Designing a nanobody against FlgN

The target is the FlgN protein from Eubacteriales.

Target sequence: MGAFPNAVLRIIDLLAEKRDYFALYEQASLEMLSCESDGLEEKLERRAVIIDRIDSLDAQIDEACDNQPLYCRAARAVCGRGELPEEWKPVFDCAMQIRAIAGRLPDIDLQIQMRLEQERDMAMEQIKSNNRGQNAQAAKYYSAMVGGAAPRPGRFGSA

Starting nanobody, numbered sequentially along its chain: QVQLQESGGGLVQPGGSLRLSCAASGSISSLLRMGWYRQAPGKQREQVATILDNGSTLYADSVKGRFTISRDNAKNTVYLQMNSLKPEDTAVYYCNAYRRAIGSSSILSWGQGTQVTVSS

All structures and binding effects here are computed rather than measured, so they may be mistaken.

1. How would you rate Tyr98His, in the binder's CDR3, as a change to predicted binding? Result: Beneficial, most likely. Tyr98 rests against target Asp13, whereas the smaller histidine only grazes it, and binder Ala60 loses its contact with target Phe4. These losses do not explain the gain, though a bulky tyrosine may be a poor neighbour for an aspartate. The His98 design becomes the running best.

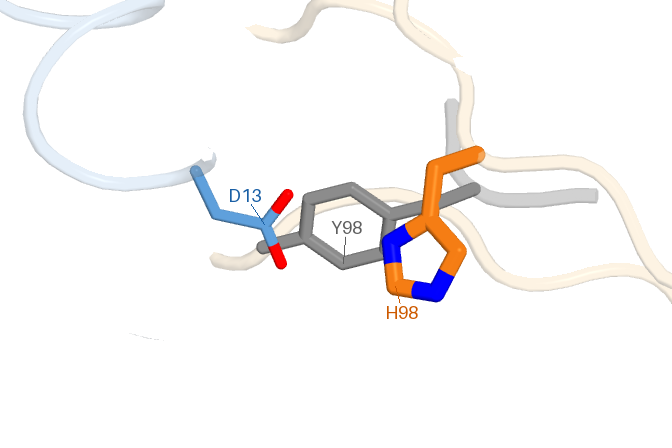
Tyr98His beside target Asp13, with the old side chain in gray, the new one in orange and the target residue in blue. Each close-up shows one of several predicted models, with close polar atoms joined by dashes; the discussion ignores those that don't recur across predictions.

2. How would you describe the predicted impact of Leu58Phe in CDR2 together with Ala101Asn in CDR3? Result: Strongly negative, most likely. In the running best, binder Leu58 lies against target Pro90, and binder Ala101 just reaches target Glu17. The variant cannot be placed reliably on the target. A rigid aromatic ring may not fit where leucine does, but either mutation could be responsible, and neither is kept.

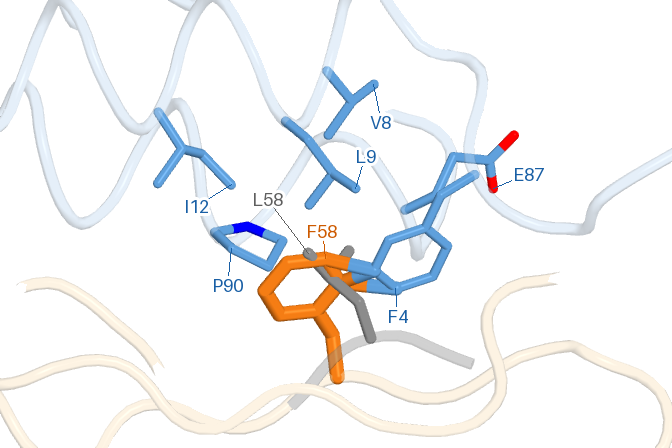
Leu58Phe with target Phe4, Val8, Leu9, Ile12, Glu87 and Pro90.

3. Do Leu32Ser in CDR1 and His98Arg in CDR3 give better predicted affinity than the running best has? Result: Yes, better predicted affinity. Where histidine only brushes target Asp13, Arg98 lies against it and forms a salt bridge. Binder Leu32 contacts target Asp13 and Ala16, while the small serine keeps just a light touch on Ala16. Elsewhere, binder Asn54 settles against target Gln97, and binder Arg100 against target Asp20. Pairing a long, positive side chain with the aspartate is a plausible source of the gain, although the two mutations are not tested apart. Both are carried forward.

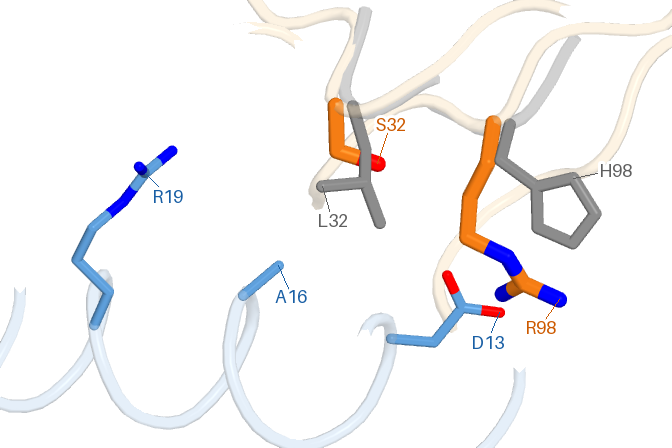
Leu32Ser and His98Arg with target Asp13, Ala16 and Arg19.

4. How do Ser56Asp and Leu58Ile in CDR2, with Ile102Leu in CDR3, rate as a change to modelled binding? Result: Very harmful, most likely. Beforehand, binder Ser56 meets target Pro90, binder Leu58 covers target Leu9, Ile12 and Pro90, and binder Ile102 sits against target Asp20, Tyr21 and Leu24. Afterwards, no dependable bound arrangement emerges. The nonpolar patch around Pro90 may tolerate neither a new charge nor a differently branched side chain, but this trial cannot assign the blame. The running best stands.

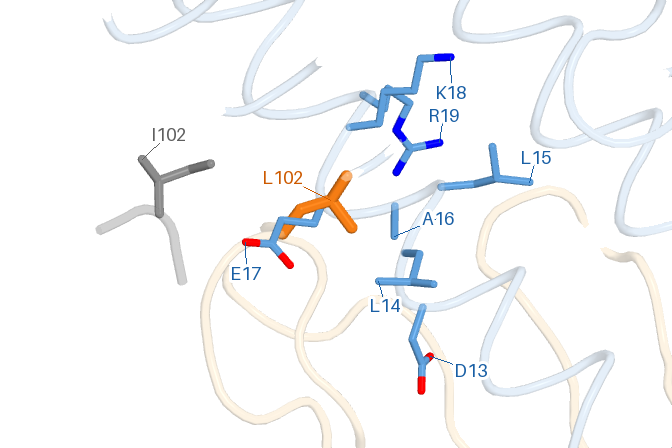
Ile102Leu, with the variant laid onto the earlier design's pose, beside target residues Asp13 through Arg19.

5. What impact on binding would you predict for Asp53Glu and Asn54Thr in CDR2, plus Gly103Phe in CDR3? Result: Strongly negative, by prediction. Binder Glu53 preserves the salt bridge to target Arg19, but Thr54 loses the hydrogen bond and close fit that asparagine has with target Gln97. Binder Gly103 lightly touches target Tyr21, while phenylalanine finds no lasting partner. Losing the asparagine's amide is one reasonable explanation, though the longer acid or the bulkier loop could also cost something. None of the mutations is kept.

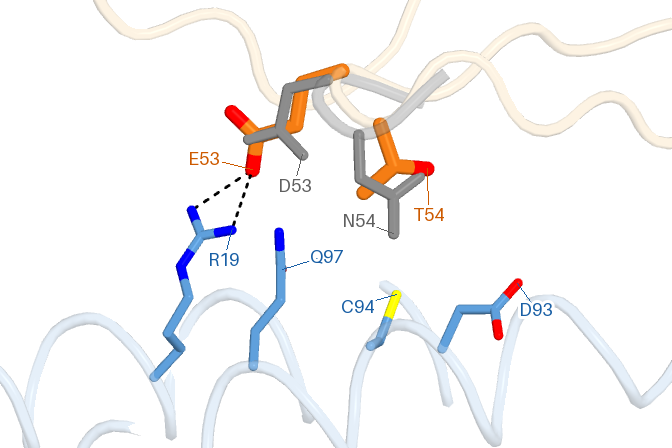
Asn54Thr and Asp53Glu with target Arg19, Asp93, Cys94 and Gln97.

6. Do Asn54Gly and Ile102Val improve on the predicted affinity of the running best? Result: No, poorer predicted affinity. Binder Val102 reaches the same target residues as isoleucine: Asp20, Tyr21 and Leu24. Gly54, having no side chain, gives up the hydrogen bond to target Gln97 and hardly meets it. Binder Gln47 gains a contact with target Phe4, apparently too little to compensate. Suspicion again falls on the missing amide, though valine's smaller size may contribute. Both mutations are dropped.

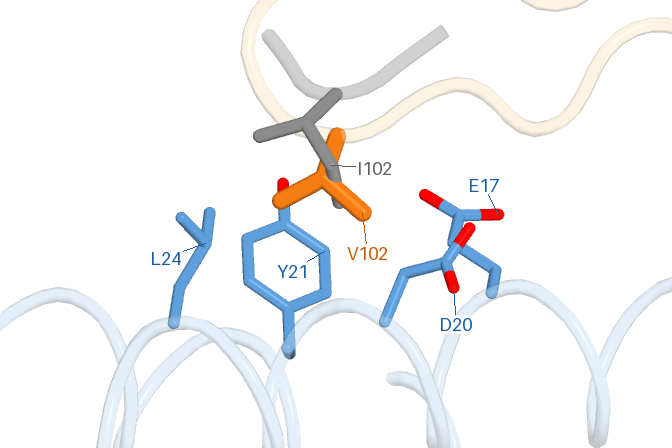
Ile102Val with target Glu17, Asp20, Tyr21 and Leu24.

7. How would you rate Arg33Asn in CDR1 and Tyr59Ile in CDR2 for their effect on computed binding? Result: Very harmful, most likely. Binder Arg33 lies along target Leu9 and forms a salt bridge with target Asp13, while binder Tyr59 merely skims target Phe4. The variant has no trustworthy position on the target. Asparagine lacks both the reach and the charge of arginine, which makes it the likelier culprit, but the tyrosine could matter to the nanobody's own structure. The running best is unchanged.

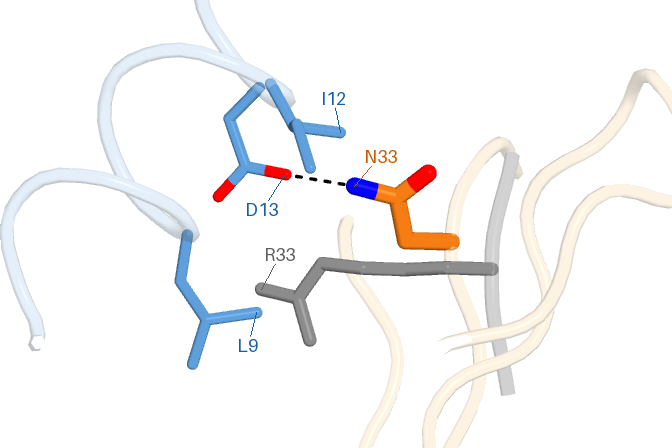
Arg33Asn with target Leu9, Ile12 and Asp13.

8. How would you describe the predicted impact of Ile102Leu alone? Result: Negligible, most likely. Leucine covers target Asp20, Tyr21 and Leu24 as isoleucine does, and a new backbone hydrogen bond from binder Gly103 to target Tyr21 brings no clear benefit. This site seems to accept either nonpolar shape, which suggests that the large loss in trial 4 involves Ser56Asp, Leu58Ile or both. The running best retains Ile102.

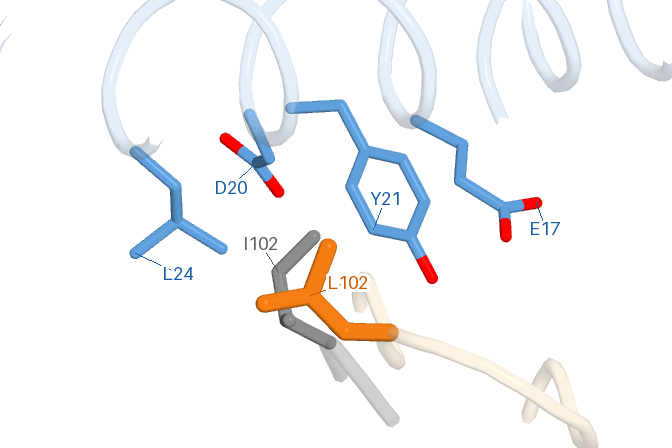
Ile102Leu with target Glu17, Asp20, Tyr21 and Leu24.

9. Do Ser32Leu, Ser56Thr and Tyr59Leu, across CDR1 and CDR2, give better expected affinity than the running best has? Result: No, much poorer expected affinity. The restored binder Leu32 makes fuller contact with target Ala16, Thr56 meets target Pro90 as serine does, and Leu59 loses the tyrosine's faint touch on target Phe4. Such modest changes do not account for so large a loss. Both trials that replace binder Tyr59 fare badly, but neither isolates it. All three mutations are discarded.

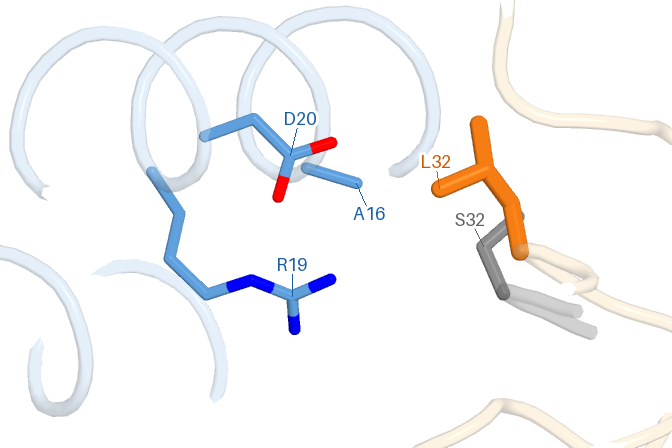
Ser32Leu with target Ala16, Arg19 and Asp20.

10. How do Arg33Tyr, Asn54Asp and Leu108Gly, one in each CDR, rate as a change to predicted binding? Result: Very harmful, most likely. In the running best, binder Arg33 engages target Leu9 and Asp13, binder Asn54 hydrogen bonds to target Gln97, and binder Leu108 has no stable partner on the target. No convincing complex is found for the variant. Removing a positive charge and adding a negative one plausibly suits this acid-rich surface poorly, and glycine may also loosen CDR3. The running best stays in place.

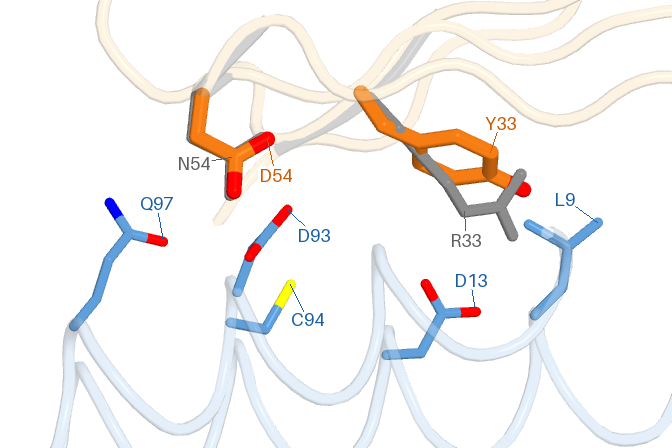
Arg33Tyr and Asn54Asp, with the variant laid onto the earlier design's pose, beside target Leu9, Asp13, Asp93, Cys94 and Gln97.

11. What impact on binding would you predict for Leu31Phe in CDR1, with Arg99Pro and Ala101Arg in CDR3? Result: Positive, by prediction. Binder positions 31 and 99 make no persistent contact with the target before or after. Arg101, unlike the alanine it replaces, just reaches target Glu17. Binder Gly103 gains a backbone hydrogen bond to that glutamate, while binder Arg100 fits less closely against target Asp20. Proline may stiffen the loop in a useful shape, or the arginine may be drawn to the acid, but no single mutation can claim the credit. All three enter the running best.

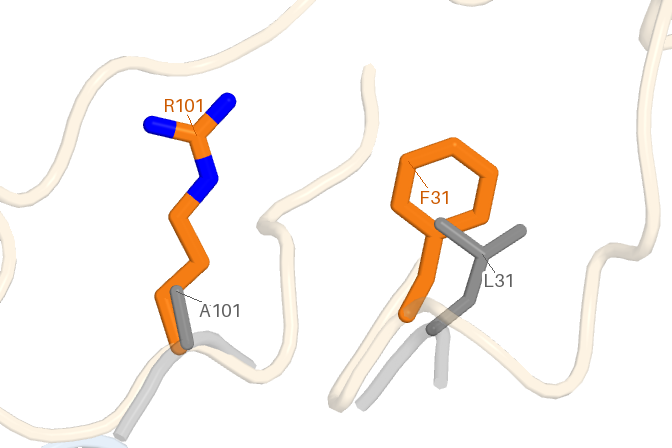
Ala101Arg and Leu31Phe, with no target residue close enough to be drawn.

12. Do Gly103Ile, Ile107Ala and Leu108Glu, all in CDR3, improve on the computed affinity of the running best? Result: Yes, better computed affinity. Binder Ile103 loses the glycine's backbone hydrogen bond to target Glu17, and position 107 has no steady contact either way. Glu108 replaces an unengaged leucine and puts a negative charge near target Asp13, ordinarily a repulsive arrangement. Binder Arg101 now rests against target Glu17, while binder Ser56 loses its contact with target Pro90. The contacts do not readily explain the gain, which might come from the loop's shape. The three mutations are carried forward.

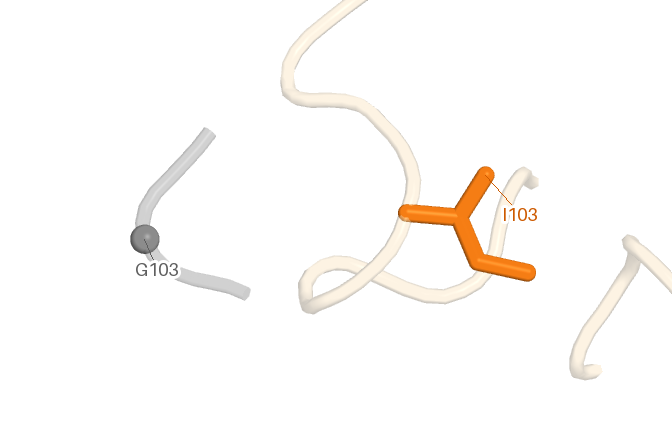
Gly103Ile, with the old binder laid onto the new pose and no target residue close enough to be drawn.

13. How would you rate Asp53Pro in CDR2 with Arg100Lys in CDR3 as a change to modelled binding? Result: Harmful, most likely. Proline removes the salt bridge from binder Asp53 to target Arg19. Binder Arg100 pairs with target Asp20 despite lying near the like-charged target Arg19, whereas the shorter lysine scarcely reaches the aspartate. Binder Ser56 regains its contact with target Pro90, but the lost charge pairs probably outweigh that. Neither mutation is kept.

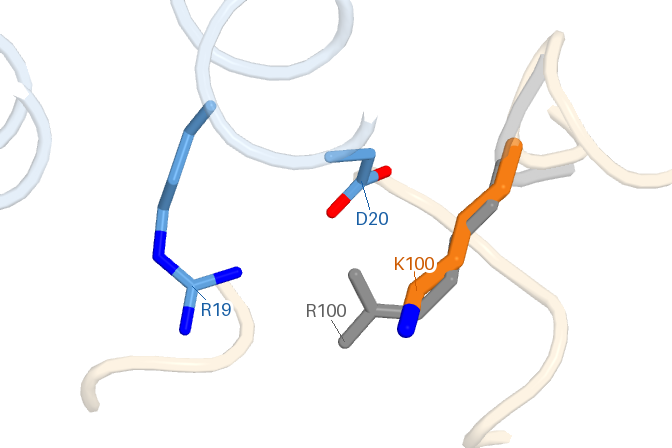
Arg100Lys with target Arg19 and Asp20.

14. How would you describe the predicted impact of Arg101Ala, which restores the starting residue? Result: Negligible, most likely. Alanine rests against target Glu17 just as arginine does, so this contact seems to need neither length nor charge. That hints that the gain in trial 11 owes more to its other mutations, although the loop has changed since then. Arg101 remains in the running best.

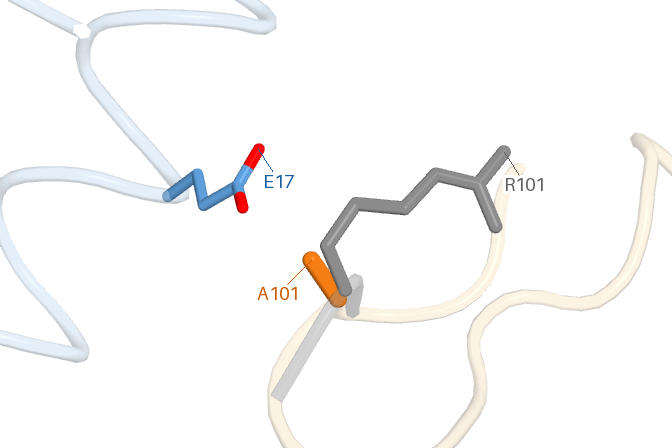
Arg101Ala with target Glu17.

15. Does Asp53Lys give this binder better predicted affinity than the running best has? Result: No, much poorer predicted affinity. Binder Asp53 forms a salt bridge with target Arg19, while lysine makes no lasting contact with the target. Here the loss belongs to one mutation, and the likely reason is that a positive side chain both breaks the pair and is repelled by the arginine. Asp53 stays.

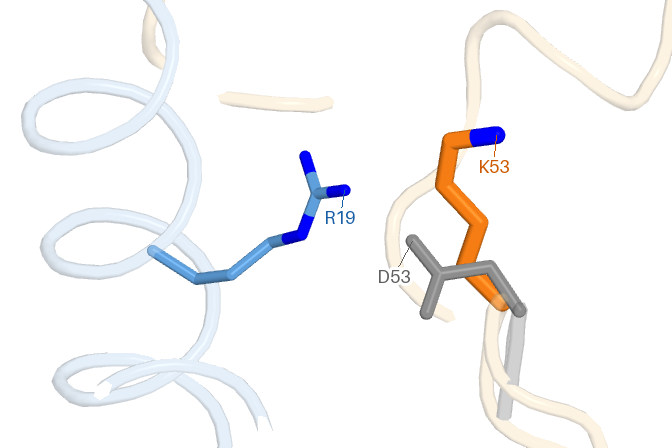
Asp53Lys with target Arg19.

The best design overall comes from trial 12 and is predicted to bind far better than the starting nanobody. It carries Leu31Phe, Leu32Ser, Tyr98Arg, Arg99Pro, Ala101Arg, Gly103Ile, Ile107Ala and Leu108Glu.

Final sequence: QVQLQESGGGLVQPGGSLRLSCAASGSISSFSRMGWYRQAPGKQREQVATILDNGSTLYADSVKGRFTISRDNAKNTVYLQMNSLKPEDTAVYYCNARPRRIISSSAESWGQGTQVTVSS

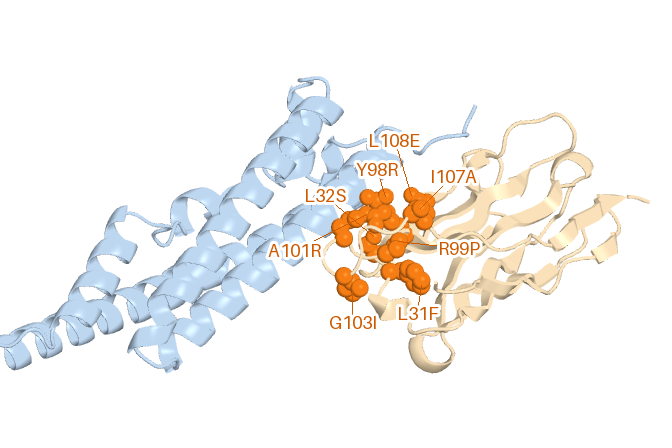
The whole final complex, with the target in pale blue, the binder in pale orange and the side chains that differ from the start as orange spheres.

What, then, does this target want from a binder? The predictions favor matching the charges along its helical surface: binder Arg33 and Arg98 for target Asp13, binder Arg100 for target Asp20, and binder Asp53 for target Arg19. Of these, only Asp53 is tested by a lone mutation. They also favor an amide at binder position 54 to hydrogen bond with target Gln97.

Nonpolar side chains complete the modelled interface. Binder Leu52 and Leu58 cover target Ile12, with Leu58 also reaching target Pro90, and either isoleucine or leucine at binder position 102 fits against target Asp20, Tyr21 and Leu24. Binder position 101 does about as well with alanine as with arginine, and grouped changes to residues with little target contact, mostly in CDR3, can improve the prediction.

The clearest thing the predictions disfavor is a positive charge at binder position 53. On the less direct evidence of combined mutations, they also argue against replacing binder Arg33, Asn54 or Arg100, or disturbing Ser56, Leu58 and Tyr59 in CDR2.